Researcher: The target is a bacterial antibiotic biosynthesis monooxygenase, and the binder is a nanobody, numbered sequentially along its chain.

Target: MITLNVFFQVNPAKRPAFLSLLNTMVQESNKETGCSFYQLWQCQNDENSYALIENWDDKAALSAHQKTPHWIAFNDAVNGYLTHDYDEHHYTEIAR

Starting nanobody: EVQLVESGGGLVQAGGSLRLSCVASGITIGDGFMAWYRQPPGNERDWVATIVLDETTYADSVKGRFTVSRDNAKNTLYLQMNSLEPEDTATYYCWDATASIWGQGTLVTVSS

Structure prediction before any mutation:
């Protein structure tokens, strides 16, 4: 299992559009084979800071996700709603 | 049936303008997540612009020249293309995230 954490610092003026875009990502990504977790979280201390937390069964599932139209459209557009480009980190589970 | 139909393409000289339309049927486009893409002859499909709610974003190559808008009364997404260059020659597609569908495309040819 591969876990992704993706971090966004949102332009406050564009936050409603960012949330609408990410809601689409949450809805469509949870329909994908090999996606076991896909949720957007807001930082408790900064209303413009967000984390997308994702679990994929394997690299093949993650690779298929990155070929979907919804991912491609997200990846093309999302940085236009942010104060800087998003950060993405990949993890392997060590402890449960 | 859910459908997106692009129109307004054609032959135009460099420096000219065109307005593309994408008419949706079977869905209401509302303020949803939609985009314009283009495929130059013999090349991959490139992102052009996106609209979510009233917020638009553009590829660097088209900023200041292209404008996305939509008219919910006509259920239509627009792409206004100004100061066209030969490099803008492509088939232009609209895409809707909610229905996860593409239109069939409309060809734009920009001659020097």
């Amino acid at each position: 299992m591969i876990t992704l954490n993706v971090f966004f610092q949102v332009n406050p003026a564009k936050r409603p559009a960012f949330l609408s875009l990410l809601n689409t990502m949450v809805q469509e990504s949870n329909k994908e084979t090999g996606c076991s977790f896909y949720q957007l979280w807001q930082c408790q201390n900064d209303e413009n800071s967000y984390a997308l937390i994702e679990n994929w069964d394997d690299k093949a599932a993650l690779s298929a996700h990155q070929k979907t139209p919804h991912w491609i459209a997200f990846n093309d557009a999302v940085n236009g709603y942010l104060t800087h480009d998003y950060d993405e980190h990949h993890y392997t589970e060590i402890a449960r | 049936e859910v459908q997106l139909v692009e129109s307004g393409g054609g032959l135009v000289q460099a420096g000219g303008s065109l307005r593309l339309s994408c008419v949706a049927s079977g869905i209401t486009i509302g303020d949803g997540f939609m985009a314009w893409y283009r495929q130059p002859p013999g090349n991959e499909r490139d992102w052009v612009a996106t609209i979510v709610l009233d917020e638009t974003t553009y590829a660097d190559s088209v900023k200041g020249r292209f404008t996305v808008s939509r008219d919910n009364a006509k259920n239509t997404l627009y792409l206004q293309m100004n100061s066209l260059e030969p490099e803008d020659t492509a088939t232009y597609y609209c895409w809707d995230a909610t229905a996860s569908i593409w239109g069939q495309g409309t060809l734009v040819t920009v001659s020097s």

Modeller: All structures and outcomes here are computed predictions, so experiments might show different effects on binding.

Researcher: What happens with p.Leu53Tyr in CDR2 together with p.Trp95Ile in CDR3?

Modeller: The mutant ranks about level with the starting design, which remains the template, our running best. Tyr53 keeps leucine's contacts with the target's Pro16 and Ala17 and adds Ser20. The smaller Ile95 still meets the target's Pro69 and Ala73 but loses His70. Gains and losses elsewhere may also offset each other.

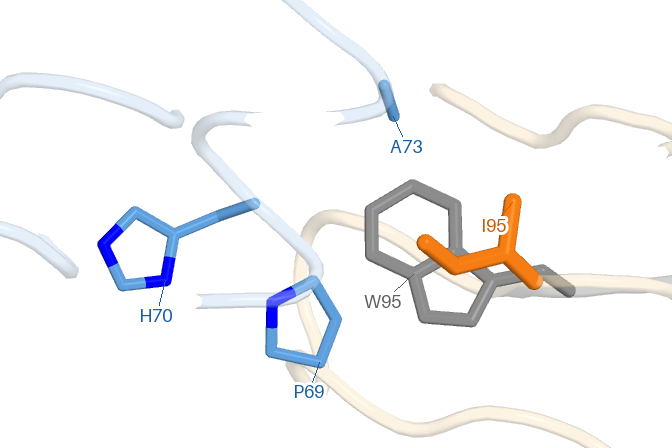
The p.Trp95Ile site near the target's Pro69, His70 and Ala73, with the old side chain gray, the new one orange and target residues blue. Here and below, any dashes link polar atoms that lie close in one sampled model; the description keeps to bonds found in a majority of the models.

Researcher: What about p.Phe33Tyr in CDR1?

Modeller: It ranks better and becomes the template. The ring, now carrying a hydroxyl, still lies against Leu21 and Thr24 on a target helix. It gives up the target's Ala73, and the binder's Trp95 loses the target's His70, so the contacts don't explain the improvement.

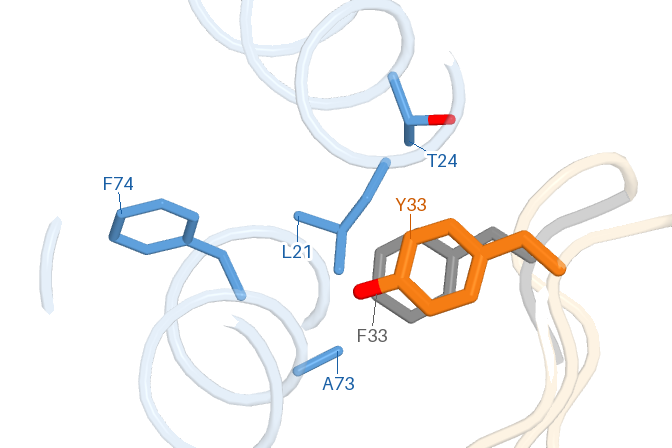
Position 33 with p.Phe33Tyr, beside the target's Leu21, Thr24, Ala73 and Phe74.

Researcher: And p.Tyr33Thr at the same position?

Modeller: That ranks far worse. Where tyrosine covers the target's Leu21 and Thr24, threonine only grazes Leu21. It is probably too short to bury this partly hydrophobic surface.

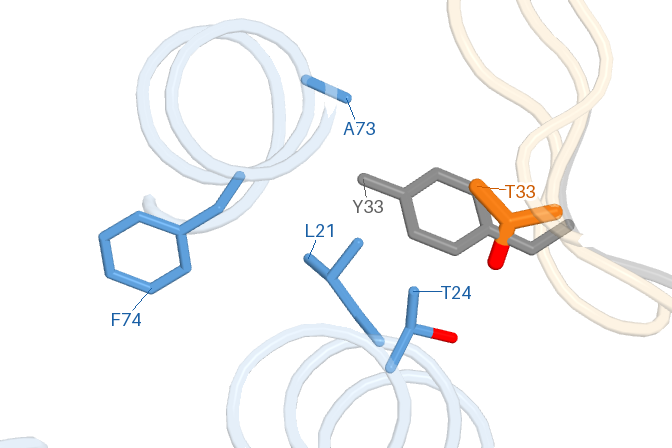
The p.Tyr33Thr substitution facing the target's Leu21, Thr24, Ala73 and Phe74.

Researcher: How does p.Thr57Val in CDR2 fare?

Modeller: This mutant ranks better, so Val57 joins Tyr33 in the template. In the previous template, threonine touches only the target's Tyr81, while valine also reaches Ala77 and Gly80. Replacing a hydroxyl with a methyl keeps the branched shape and likely suits this nonpolar patch of helix.

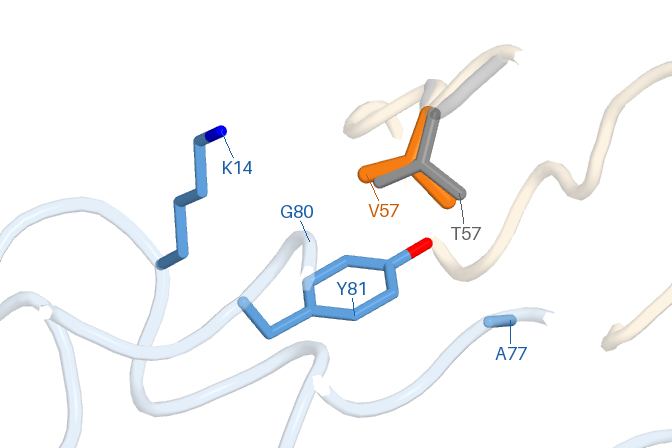
A view of p.Thr57Val with the target's Ala77, Gly80 and Tyr81.

Researcher: What does p.Thr50Arg, also in CDR2, do?

Modeller: It ranks far worse, and no reliable binding arrangement is predicted. Threonine rests against the target's Ala77, where a long, charged side chain may find little room.

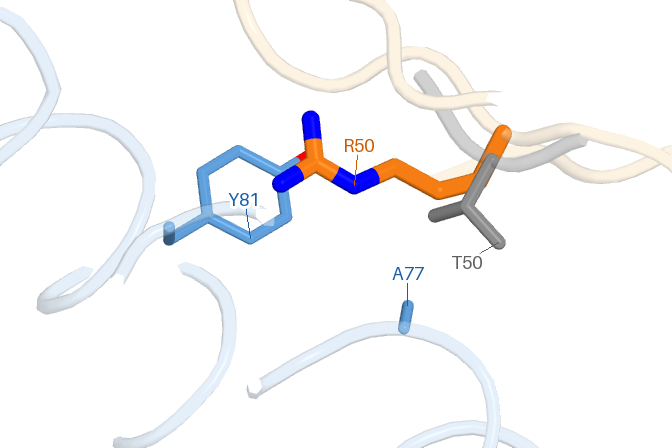
The p.Thr50Arg mutant laid onto the template's pose, near the target's Ala77 and Tyr81.

Researcher: Suppose p.Glu55Asp in CDR2 is combined with p.Val57Thr.

Modeller: Together they rank far worse. Asp55 keeps glutamate's contacts with the target's Lys14, Ala17 and Tyr81 and forms a salt bridge to Lys14, but loses the backbone hydrogen bond with Tyr81. Thr57 gives up the target's Ala77 and Gly80, and the framework's Tyr37 loses its hydrogen bond to the target's Asp76. Undoing the valine plausibly contributes, so aspartate's share is unclear.

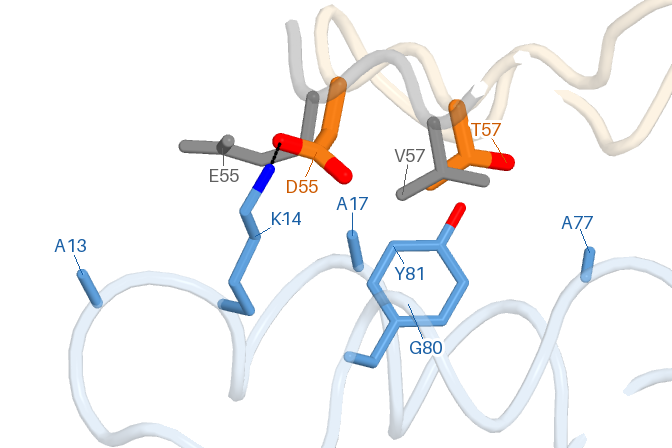
Both p.Glu55Asp and p.Val57Thr, shown with the target's Lys14, Ala17, Ala77, Gly80 and Tyr81.

Researcher: How about p.Thr50Asn?

Modeller: The ranking is far worse. Asparagine keeps the contact with the target's Ala77 and adds a hydrogen bond to Tyr81. However, the binder's Val52 loses the target's Leu21, and its Val57 loses Ala77. The larger amide may disturb neighbouring packing by more than a hydrogen bond repays.

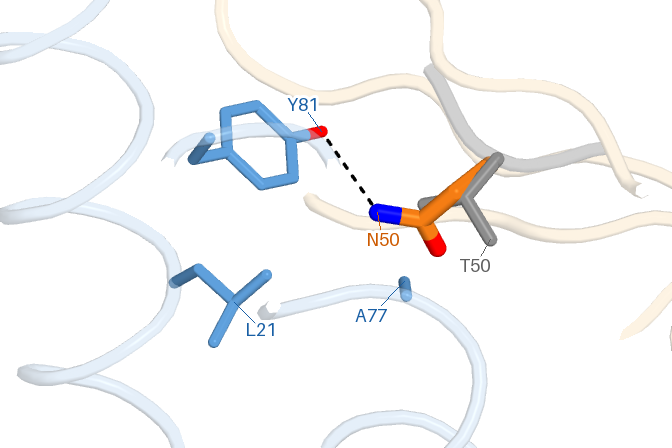
The p.Thr50Asn substitution among the target's Leu21, Ala77 and Tyr81.

Researcher: And next door in CDR2, p.Ile51Tyr?

Modeller: Far worse is how that one ranks. Isoleucine only brushes the target's Tyr81, and tyrosine makes no consistent contact with the target. So little changes at the interface that the contacts leave this unexplained, though isoleucine may support the loop from within.

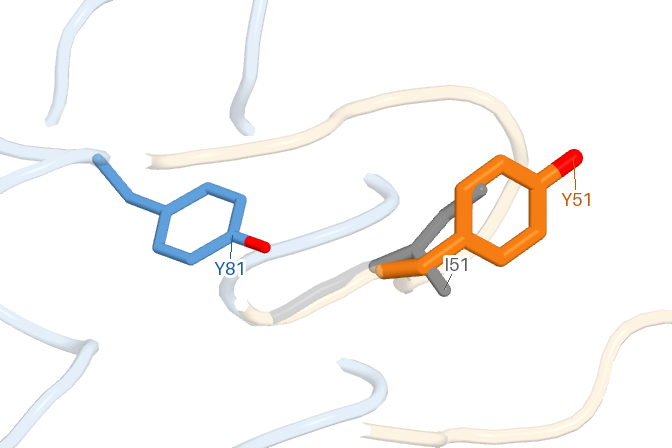
Position 51 with p.Ile51Tyr, and the target's Tyr81.

Researcher: What comes of p.Val52Met in the same loop?

Modeller: The mutant ranks far worse, with no dependable placement on the target. Valine nestles among the target's Ala17, Leu21 and Tyr81. Methionine is hydrophobic too, but its longer chain probably overfills that space.

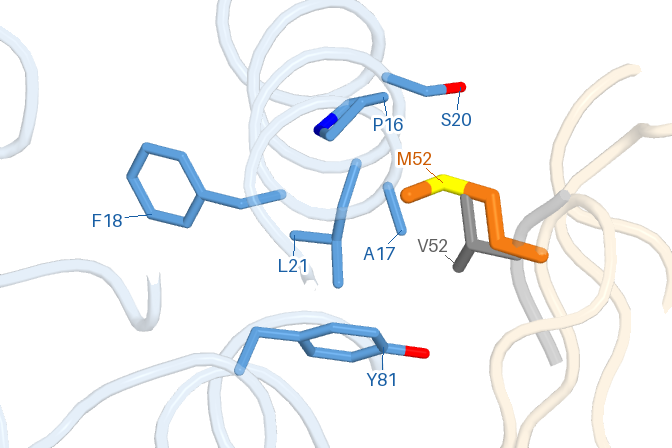
The p.Val52Met mutant superimposed on the template's pose, with the target's Ala17, Ser20, Leu21 and Tyr81.

Researcher: What if p.Leu53Arg comes with p.Glu55Gly?

Modeller: The pair ranks far worse, and the complex becomes too uncertain to read new contacts. Leucine's nonpolar fit against the target's Pro16 and Ala17 is replaced, as is glutamate's side chain beside Lys14. Adding a positive charge and removing a negative one near that lysine could be unfavourable, and glycine may loosen the loop, but the effects can't be separated.

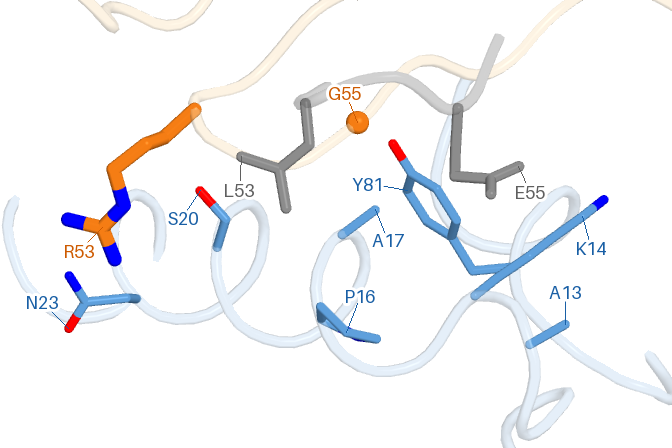
The p.Leu53Arg and p.Glu55Gly sites by the target's Lys14, Pro16, Ala17 and Tyr81.

Researcher: Where does p.Val57Leu land?

Modeller: It ranks far worse than the template. Leucine meets the same target residues as valine, Ala77, Gly80 and Tyr81. Yet the binder's Val52 loses the target's Leu21, and its Glu55 loses the backbone hydrogen bond with Tyr81. The extra bulk may nudge CDR2 out of place.

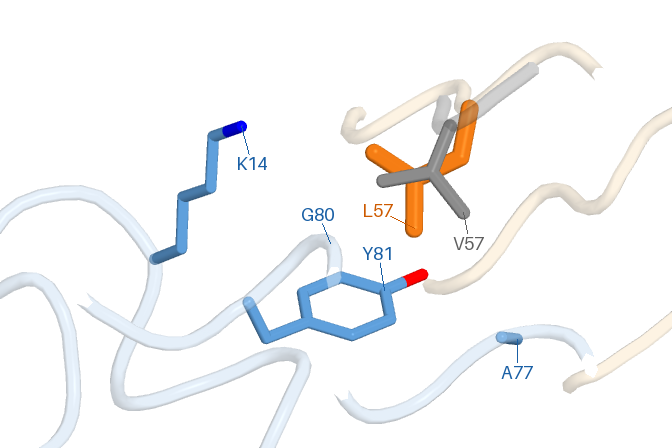
A close-up of p.Val57Leu against the target's Ala77, Gly80 and Tyr81.

Researcher: And p.Glu55Tyr?

Modeller: This ranks far worse and yields no trustworthy complex. Glutamate lies against the target's Lys14, Ala17 and Tyr81. A rigid ring may fit poorly there, and it removes the negative charge next to the lysine.

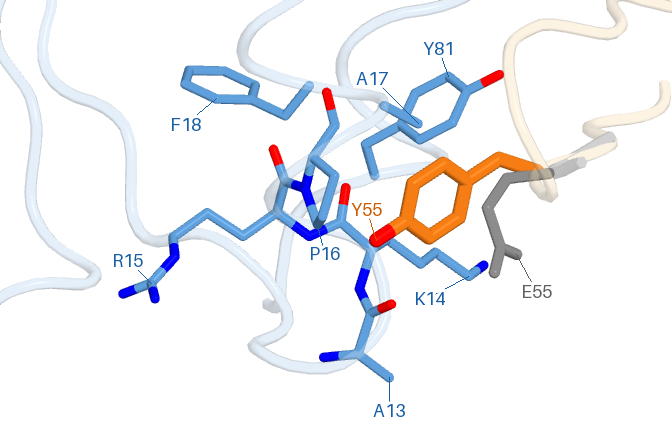
The p.Glu55Tyr mutant laid onto the template's pose, near the target's Lys14, Ala17 and Tyr81.

Researcher: How do p.Tyr33Ala and p.Leu53Val do together?

Modeller: They rank far worse. Ala33 loses the target's Thr24 and hardly reaches Leu21, while Val53 keeps the target's Ala17 but loses Pro16. The resemblance to the Thr33 mutant suggests that the missing ring matters, although valine may contribute.

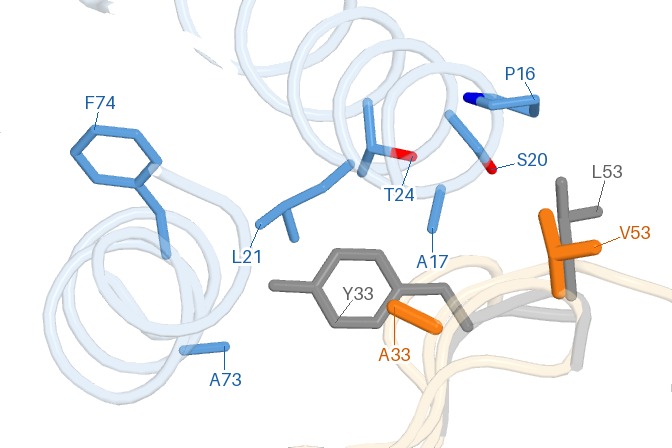
The p.Tyr33Ala and p.Leu53Val substitutions, with the target's Pro16, Ala17, Leu21 and Thr24.

Researcher: What about p.Val57Tyr with p.Trp95Leu?

Modeller: That combination ranks far worse, and its position on the target is unresolved. In the template, Val57 meets the target's Ala77, Gly80 and Tyr81, and Trp95 meets Ala73. Since even leucine fares badly at 57, tyrosine may be too large, but a cost from shrinking residue 95 is also possible.

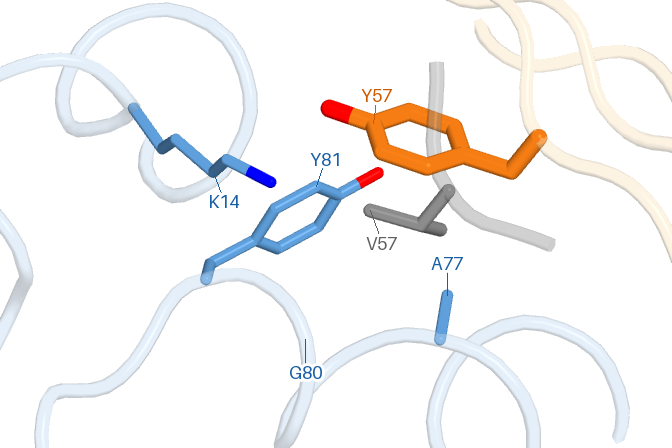
The p.Val57Tyr site with the target's Ala77, Gly80 and Tyr81.

Researcher: What is the effect of p.Thr50Val?

Modeller: The mutant ranks far worse. Valine touches the target's Ala77 just as threonine does, but the binder's Tyr37 packs less against the target's Asp76, and its Val52 loses Tyr81. New hydrogen bonds from the binder's Tyr33 to the target backbone don't rescue it. Taken with arginine and asparagine, this suggests that position 50 needs both threonine's compact shape and its hydroxyl, though the contacts show no partner for that hydroxyl.

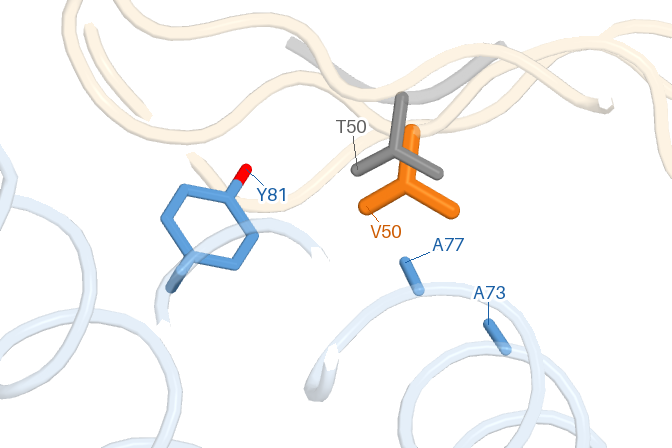
Position 50 with p.Thr50Val, beside the target's Ala73, Ala77 and Tyr81.

Researcher: How does p.Tyr33Trp fare alongside p.Leu53Ile?

Modeller: The pair ranks better, and both enter the template. Trp33 keeps the target's Leu21 and Thr24 and extends to Met25, Ala73 and Phe74, bridging two helices. Ile53 retains the target's Pro16 but loses Ala17. The broad indole covering more hydrophobic surface is a plausible reason, but neither substitution appears alone, so neither can take the credit.

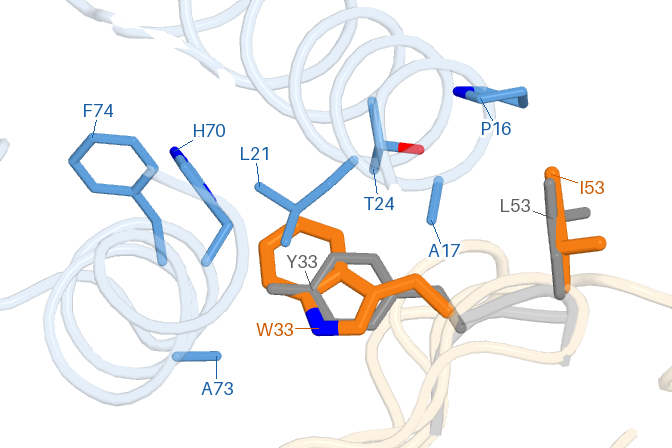
Both p.Tyr33Trp and p.Leu53Ile, with the target's Pro16, Ala17, Leu21, Thr24, Ala73 and Phe74.

Researcher: What does p.Glu55Tyr do on this template?

Modeller: Again it ranks far worse, without a credible docked structure. Glutamate still meets the target's Lys14, Ala17 and Tyr81 in this template, so the same problems of shape and charge probably apply.

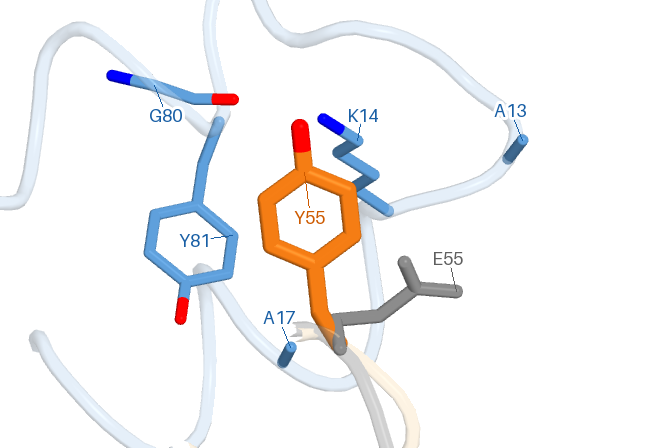
The p.Glu55Tyr mutant superimposed on the updated template's pose, by the target's Lys14, Ala17 and Tyr81.

Researcher: And p.Val52Leu with p.Glu55Leu?

Modeller: These rank far worse, leaving the binding geometry uncertain. Leu52 may crowd the space valine fills among the target's Ala17, Leu21 and Tyr81, as methionine seems to. Leu55 removes the charge beside the target's Lys14. Either could be responsible.

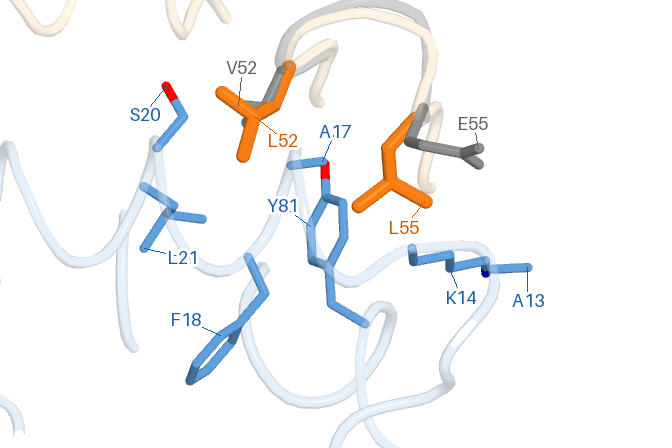
The p.Val52Leu and p.Glu55Leu mutant laid onto the template's pose, with the target's Lys14, Ala17, Leu21 and Tyr81.

Researcher: What about p.Ile53Leu with p.Glu55Leu?

Modeller: This mutant also ranks far worse, and no convincing complex emerges. Ile53 touches the target's Pro16, as leucine does in earlier templates, so suspicion falls mainly on losing Glu55 and its fit against the target's Lys14, Ala17 and Tyr81.

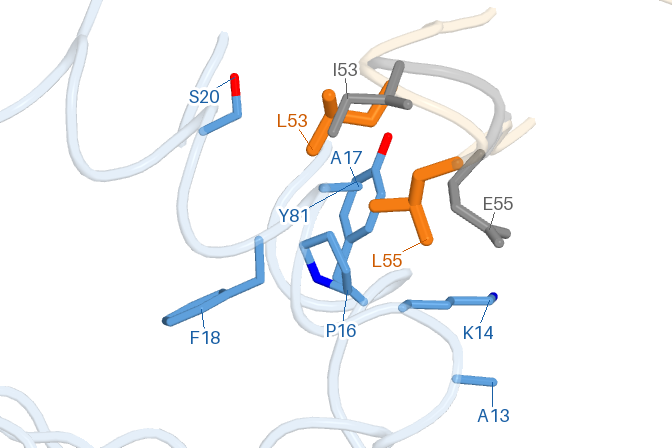
The p.Ile53Leu and p.Glu55Leu mutant superimposed on the template's pose, near the target's Lys14, Pro16, Ala17 and Tyr81.

Researcher: Which design comes out best overall?

Modeller: The one carrying p.Phe33Trp, p.Leu53Ile and p.Thr57Val relative to the start. It ranks far better than the starting nanobody, and its interface is predicted with confidence.

Final nanobody: EVQLVESGGGLVQAGGSLRLSCVASGITIGDGWMAWYRQPPGNERDWVATIVIDETVYADSVKGRFTVSRDNAKNTLYLQMNSLEPEDTATYYCWDATASIWGQGTLVTVSS

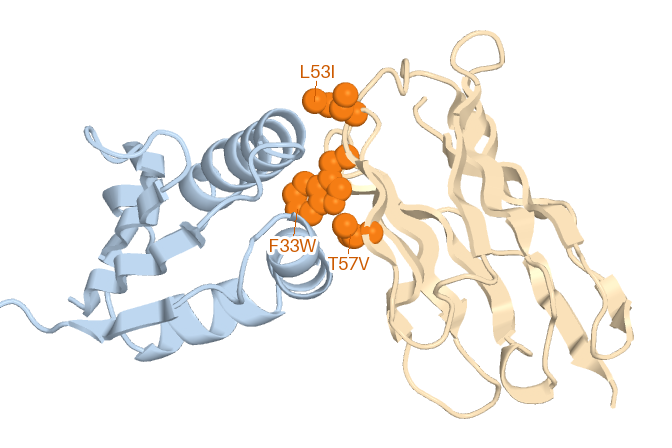
The whole final complex, with the target pale blue, the binder pale orange and side chains that differ from the start as orange spheres.

Researcher: So what does this target want from a binder?

Modeller: The predictions favour a large aromatic at binder position 33, with tryptophan spanning the target's Leu21, Thr24, Met25, Ala73 and Phe74. In CDR2 they favour compact, branched side chains: Thr50 against the target's Ala77, Val52 among Ala17, Leu21 and Tyr81, and Val57 over Ala77, Gly80 and Tyr81. They also favour keeping Ile51, a hydrophobic residue at 53 against the target's Pro16, and Glu55 beside the target's Lys14, with its backbone hydrogen bond to Tyr81.

The binder's framework completes the interface, with Tyr37 hydrogen-bonding to the target's Asp76 and Trp47 resting on Asp76 and Ala77. In CDR3, Trp95 covers the target's Pro69, His70 and Ala73, though it may be less essential.

The predictions argue against small residues at 33, bulkier ones at 52 or 57, and replacing Thr50 or Glu55. A new hydrogen bond or salt bridge is no assurance of better predicted binding when the surrounding packing suffers.